The target is a galectin from Boreoeutheria.

Target sequence: MACNLVASNLNLKPGECLRVRGEIAPDAKSFALNLGKDDNNMCLHFNPRFNIHGDINTIVCNSKDGGAWGAEQRETAFPFQPGSVAEVCISFDQADLTIKLPDGYLFKFPNRLNLEAINYLTAEGDFKIKCVAFD

Starting minibinder sequence: DPDKGLTLRVIAENDPDNPFLVIRITVTLPSGKTFEMEIEIPKTNITDKVRDIPIKMRGLNNPIIIKVQRTKDGKIRVEVQVGDKRFVEELN

The predicted pose of the binder on its target:
Amino acid sequence: MACNLVASNLNLKPGECLRVRGEIAPDAKSFALNLGKDDNNMCLHFNPRFNIHGDINTIVCNSKDGGAWGAEQRETAFPFQPGSVAEVCISFDQADLTIKLPDGYLFKFPNRLNLEAINYLTAEGDFKIKCVAFD
Amino acid sequence: DPDKGLTLRVIAENDPDNPFLVIRITVTLPSGKTFEMEIEIPKTNITDKVRDIPIKMRGLNNPIIIKVQRTKDGKIRVEVQVGDKRFVEELN
């Protein structure tokens, strides 16, 4: 997937929330939001898949530690529509990242990396970020 | 440098009824290609220390560098820089 945005030095601390709002392409296949320290150390790879790799309307989450991918976690809720605007809110603590989706659905992903802060955000694929907000 | 000659437009709003500082940024390249972004920062997170937020966007060679700080007289200083273009404003 093409990398559309890289934001650094975010200094998101435990308990704070990062809101990301953007436009999903009308012909979207997939997009990803990556959070962490850098490309090799991501506490969250959040990858909604509309139609790619044999996946239909499936959210796939993973982590990357020292360049190595962890175990995938898959969610069946899929409150994303091609061609629409979507907002995702992400926070973390020592145990989990918490991901809040547009329809009020909320899920957790284990915090595998012990990062003191999330400083790095990338957006890839069929999602154009329009707003980044810190709560 | 495809970014040379870019136009930078910034609207920074410190609305007393809004708990967020809102910064809207538009970058237009000489080709006509446009990059738009809105940043919302809780005013309670703006301190006397400069907060520096660099953002790189695909197709824009220079990062958008956002700096916010509360001044000694209590205003909010907003700076946005892209390449050699710079916006600075102090908001009441």

All structures and effects on binding described here are computed estimates, and none has been tested by experiment.

The first round makes the mutation K56F in strand 4 of the binder, and its predicted effect on binding is neutral. The binder cannot be placed reliably on the target with either lysine or phenylalanine here, so there are no contacts to compare. The starting design remains the parent sequence, the best design so far and the one on which the next mutation is made.

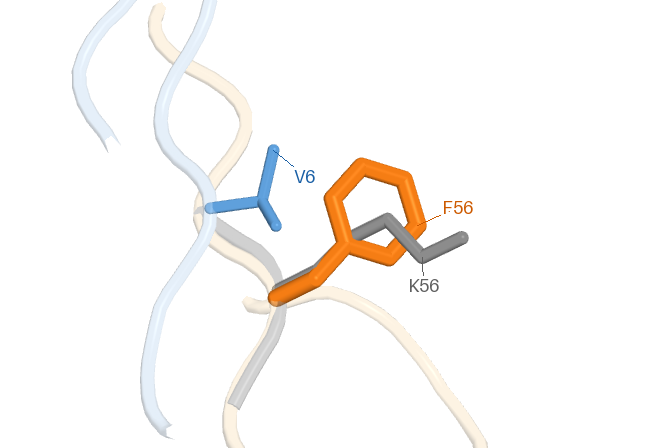
Binder mutation K56F beside target Val6, with the old side chain in gray, the new one in orange and the target in blue. The close-ups each come from a single predicted structure, whose polar contacts are dashed; only those that persist from model to model count as bonds in the text.

With M37D, in binder strand 3, modeled binding drops. A flexible, nonpolar methionine gives way to a short, charged aspartate, but neither version has a well-defined position on the target, and contacts cannot explain the difference. The parent sequence keeps Met37.

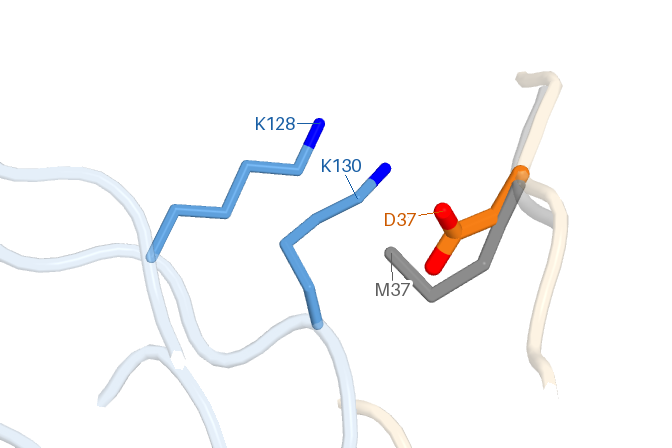
Binder mutation M37D near target Lys128 and Lys130, with the old binder superimposed on the new pose.

M37I is evaluated at the same position, and the prediction is favorable. The previously unplaced binder now settles on the target, with Ile37 grazing target Leu5, Ile129, Lys130 and Val132. Isoleucine branches at its beta carbon, a shape that favors strands, and it probably suits this largely nonpolar patch better than flexible methionine or charged aspartate. M37I enters the parent sequence.

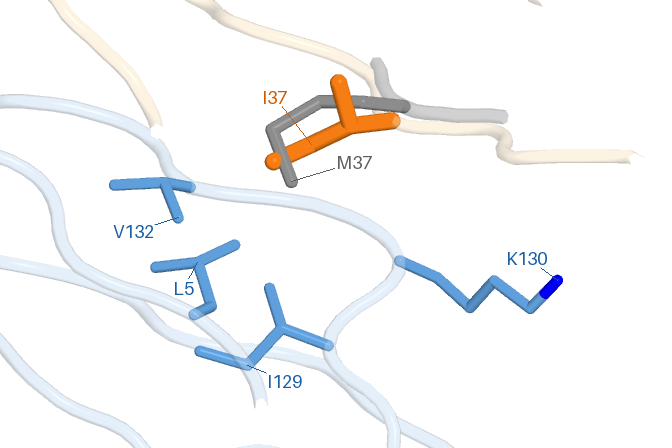
Binder mutation M37I with target Leu5, Ile129, Lys130 and Val132.

The computed effect of E38A, one residue along, is detrimental. In the parent sequence, Glu38 forms backbone hydrogen bonds with target Lys130 and Val132, as paired strands do in a sheet, and rests against target Cys131. Alanine could in principle make the same bonds, yet the binder loses its defined placement, which suggests that the side chain matters too. Glu38 stays.

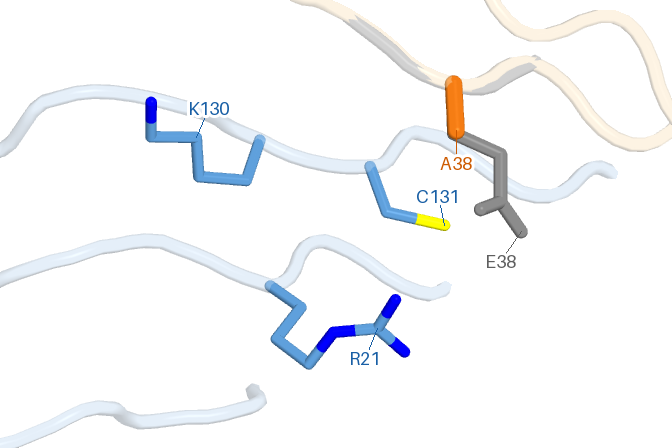
Binder mutation E38A, overlaid on the earlier design's pose, with target Arg21, Lys130 and Cys131.

The next round tries E40K, and predicted binding falls. Binder Glu40, also in strand 3, forms a salt bridge with target Arg19, lies against Cys131 and Ala133, and pairs its backbone with Val132 and Phe134. With lysine, no dependable complex emerges. Reversing the charge removes the partner of the arginine and probably adds repulsion, and the mutation is set aside.

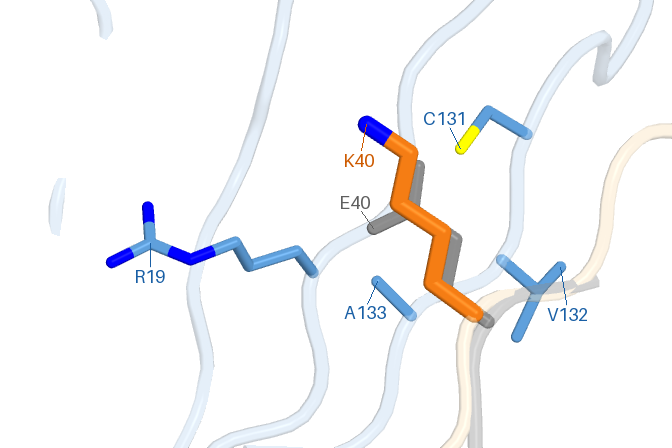
Binder mutation E40K with target Arg19, Cys131, Val132 and Ala133.

E40F is assessed next, and the computed verdict is unfavorable. Phenylalanine offers nonpolar surface to target Cys131 and Ala133 but cannot replace the salt bridge to Arg19, and the binder's position again becomes uncertain. Since an uncharged residue also fares poorly, repulsion alone seems an incomplete account of this site. The parent sequence retains Glu40.

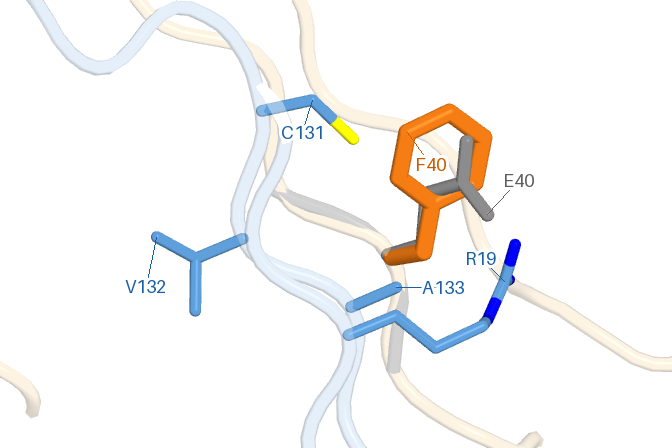
Binder mutation E40F, overlaid on the earlier design's pose, with target Arg19, Cys131, Val132 and Ala133.

The effect of E38Y on binding is predicted to be detrimental. Where binder Glu38 pairs with target Lys130 and Val132 and touches Cys131, the tyrosine variant has no reliable arrangement. A large side chain thus fails to substitute, as a small one does, pointing to glutamate's charge or shape as the useful feature. The parent sequence is unchanged.

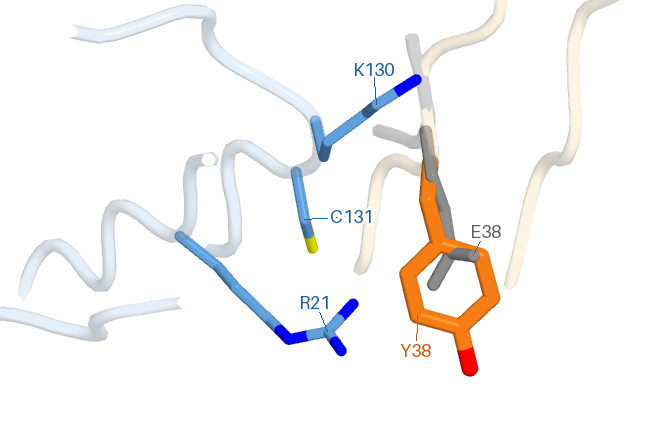
Binder mutation E38Y with target Arg21, Lys130 and Cys131.

D52T in strand 4 and R58A in the following loop are tried together, and modeled binding rises sharply. Binder Thr52 keeps the backbone hydrogen bond that aspartate makes to target Asn9. Binder Ala58 keeps arginine's backbone pairing and packing with target Asn4, while giving up its contact with Ala2.

These contacts do not explain so large a gain. Threonine generally suits a strand better than aspartate, and alanine removes a long, mobile, charged side chain, so either might help this segment lie against the target. Neither is tested alone, and both pass into the parent sequence.

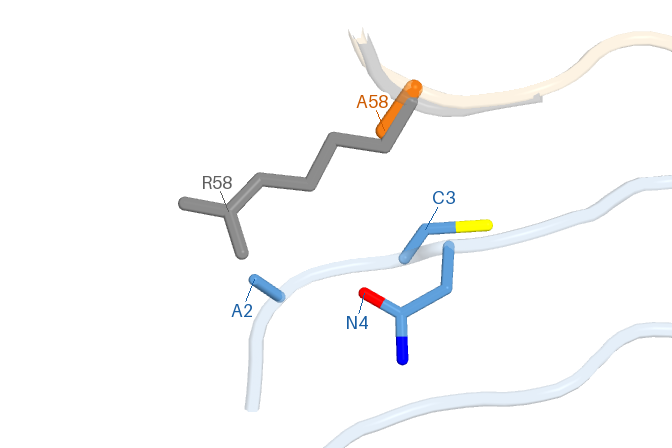
Binder mutation R58A with target Ala2, Cys3 and Asn4.

N45L, in a binder loop, is evaluated, and the prediction is favorable. Asn45 only brushes target Glu16, and Leu45 makes no consistent contact with the target at all. The benefit may arise within the binder, perhaps in the shape of the loop, but the interface offers no direct explanation. Leu45 is carried forward.

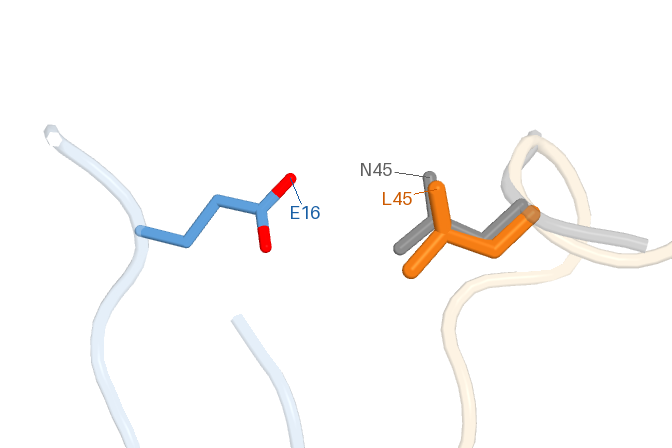
Binder mutation N45L with target Glu16.

The modeled effect of E38L is strongly detrimental. Leucine preserves the backbone bonds to target Lys130 and Val132 and the contact with Cys131, but neighboring binder Ile37 loses its packing against target Ile129 and Lys130. Alanine, tyrosine and leucine all remove a negative charge close to target Arg21 and Lys130, so glutamate may help seat the strand electrostatically. The parent sequence keeps it.

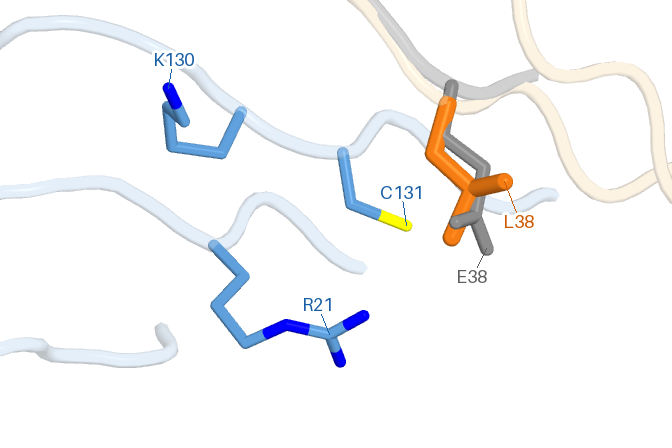
Binder mutation E38L with target Arg21, Lys130 and Cys131.

When I37N is tried, predicted binding drops steeply. In the current parent sequence, Ile37 sits against target Ile129 and Lys130, whereas the asparagine variant finds no settled position. Asparagine is of roughly similar size but is polar and a poorer strand former, so it probably matches neither the target's isoleucine nor the hydrocarbon stem of its lysine. Ile37 is retained.

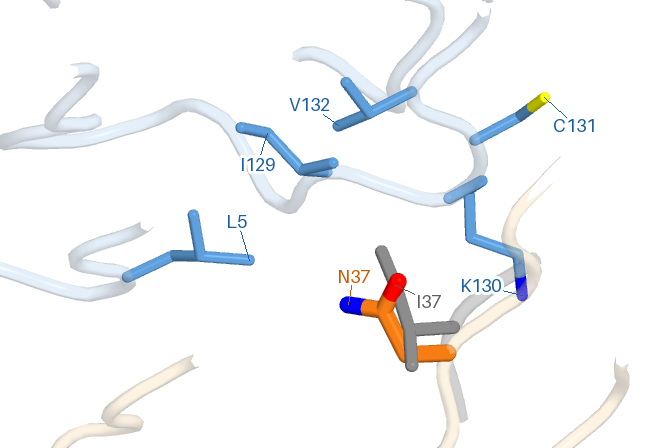
Binder mutation I37N with target Leu5, Ile129, Lys130, Cys131 and Val132.

The pair I37H and I39K is evaluated, and the computed result is strongly unfavorable. In the parent sequence, Ile37 covers target Ile129 and Lys130, while Ile39 lightly meets target Val132 and Phe134. With both replaced, the complex is no longer well defined. Alternate residues of a strand point the same way, so the pair probably spoils one nonpolar face, although the blame cannot be divided between the mutations. Neither is kept.

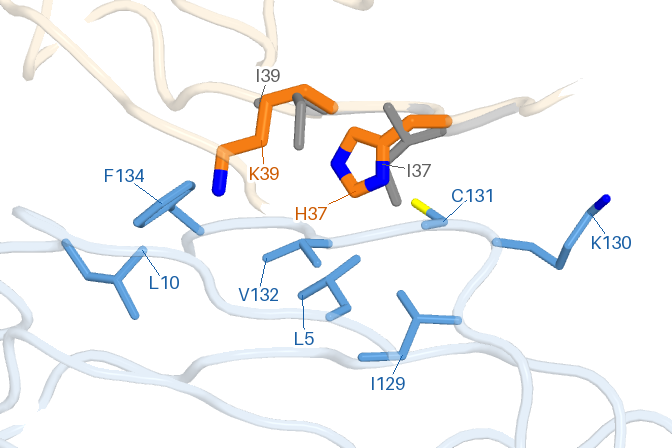
Binder mutations I37H and I39K, overlaid on the earlier design's pose, with target Leu5, Leu10, Ile129, Lys130, Cys131, Val132 and Phe134.

The expected effect of I39P on binding is severely detrimental. Binder Ile39 has only glancing contact with target Val132 and Phe134, but it lies between Glu38 and Glu40, which both pair with the target backbone. Proline lacks an amide hydrogen and restricts the chain's geometry. It likely distorts this stretch of strand, consistent with the variant's lack of a reliable placement. Ile39 stays.

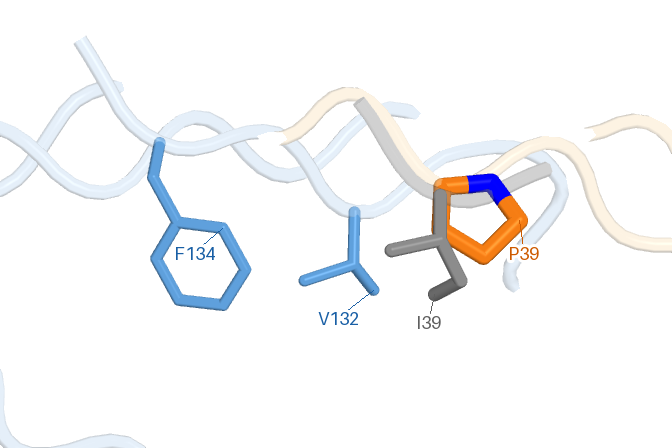
Binder mutation I39P with target Val132 and Phe134.

Another round tries I37Q, and modeled binding falls far below that of the parent sequence. Glutamine makes a hydrogen bond to the backbone of target Lys130 in place of isoleucine's packing against Ile129 and Lys130. Elsewhere, binder Phe20 loses contact with target Asp135. The new bond apparently cannot repay the lost packing, in keeping with the other polar residues tried here, and the mutation is dropped.

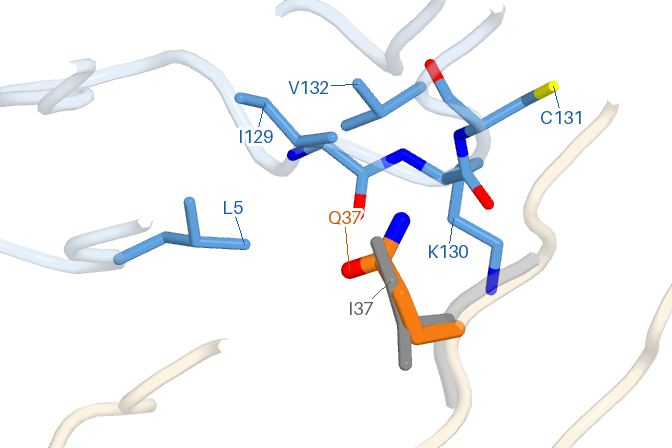
Binder mutation I37Q with target Leu5, Ile129, Lys130, Cys131 and Val132.

K56Y is evaluated in strand 4, and the prediction is strongly unfavorable. Tyrosine maintains lysine's backbone pairing with target Val6 and adds packing against it, but binder Ile37 comes away from target Ile129 and Lys130. The ring may gain its local contact at the cost of the fit along strand 3. The neutral result for the similar K56F comes from a design with no defined fit to lose. Lys56 remains.

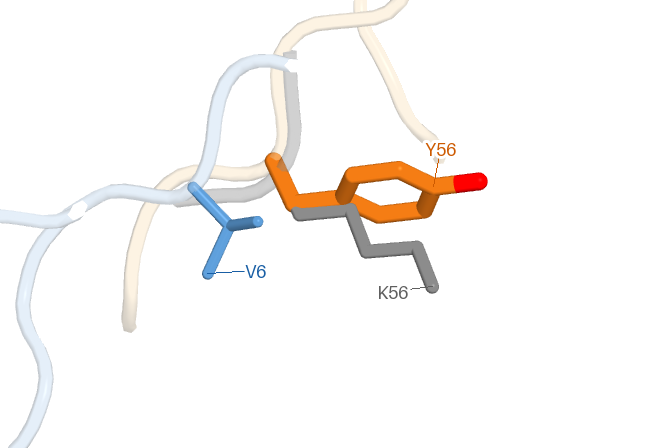
Binder mutation K56Y with target Val6.

The computed effect of E40Y is detrimental. Tyrosine retains the backbone bonds to target Val132 and Phe134 and the contacts with Cys131 and Ala133, but the salt bridge to Arg19 disappears. Binder Glu38 gains a salt bridge to target Arg21, while binder Ile37 loses its hold on target Ile129 and Lys130. Every replacement tried for Glu40 removes the charge facing Arg19, the simplest common explanation for their results. The parent sequence stands.

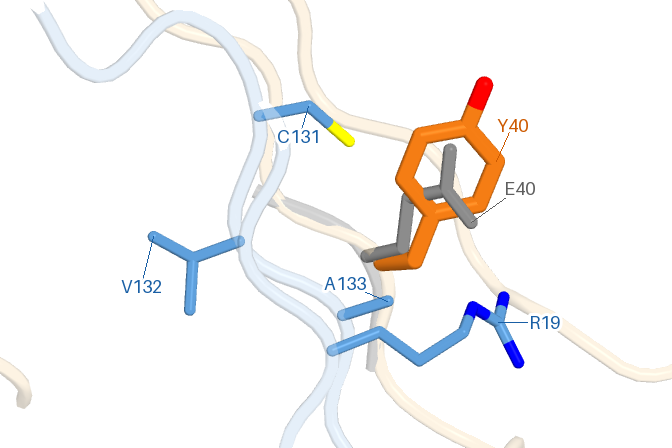
Binder mutation E40Y with target Arg19, Cys131, Val132 and Ala133.

With P54I, in binder strand 4, predicted binding rises. Pro54 both pairs with the backbone of target Ser8 and presses against that residue, whereas Ile54 keeps only the backbone pairing. Added contact therefore does not account for the gain. More plausibly, isoleucine restores an amide hydrogen and allows a more regular strand. P54I joins the parent sequence.

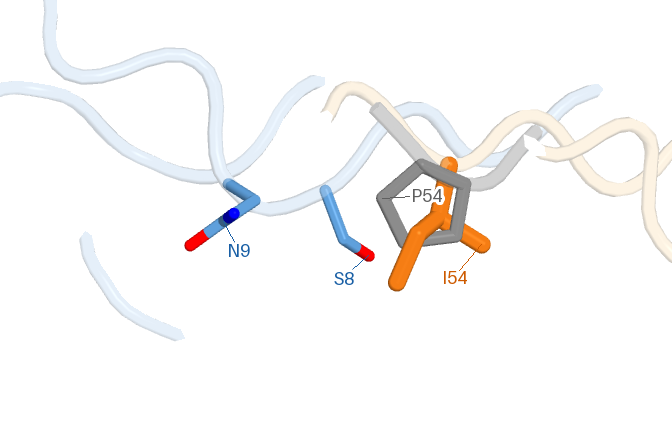
Binder mutation P54I with target Ser8 and Asn9.

R51L, in the same strand, is evaluated, and the modeled outcome is unfavorable. Binder Arg51 donates a hydrogen bond to the backbone of target Leu10, while Leu51 has no lasting contact with the target. Leucine's side chain is shorter and has no donor, which probably explains the loss. Arg51 is kept.

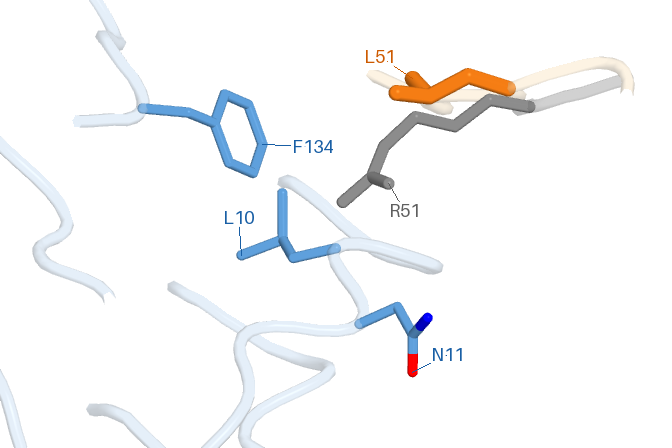
Binder mutation R51L with target Leu10, Asn11 and Phe134.

The best design overall carries M37I, N45L, D52T, P54I and R58A. It is predicted to bind far better than the starting design, and its interface is modeled with confidence.

Best sequence: DPDKGLTLRVIAENDPDNPFLVIRITVTLPSGKTFEIEIEIPKTLITDKVRTIIIKMAGLNNPIIIKVQRTKDGKIRVEVQVGDKRFVEELN

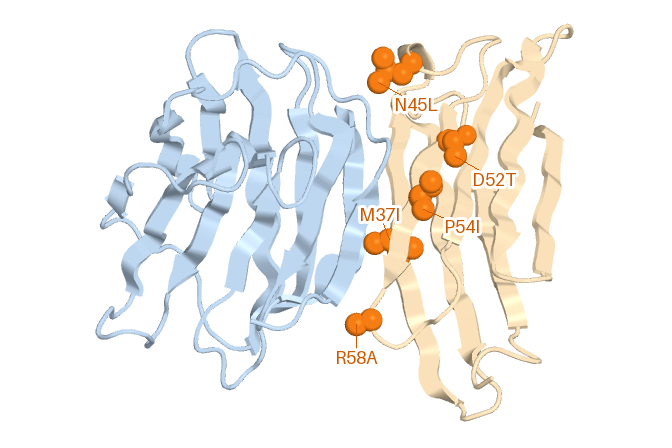
The whole final complex, with the target in pale blue, the binder in pale orange and the side chains that differ from the start as orange spheres.

The predictions favor a binder that pairs its backbone with two stretches of this galectin. Binder strand 3 runs along target Lys130 to Phe134, bonded through positions 38 and 40. Strand 4 and the following loop run along target Asn4 to Asn9, bonded through positions 52, 54, 56 and 58. Strand-forming residues appear to suit this arrangement: isoleucine is preferred to proline at both 39 and 54, and Thr52 is favored in combination with Ala58.

Among the binder's side chains, the models favor a branched, nonpolar isoleucine at 37 against target Ile129 and Lys130, glutamate at 40 opposite target Arg19, glutamate at 38 near target Arg21, and a long hydrogen-bond donor such as arginine at 51 to reach target Leu10. Leucine is favored at binder position 45 without a steady contact. Other binder residues support the modeled interface but are never varied: Glu36 forms a salt bridge with target Lys130, Ile55 and Met57 cover target Leu5, Pro42 and Ile53 meet target Phe134, and Phe20 lies against target Asp135.

The changes to avoid in the binder, by these predictions, are polar residues at 37, loss of the negative charge at 38 or 40, proline within the paired stretches, leucine at 51 and tyrosine at 56. A new local contact is not expected to help binding when it comes at the expense of the packing at position 37.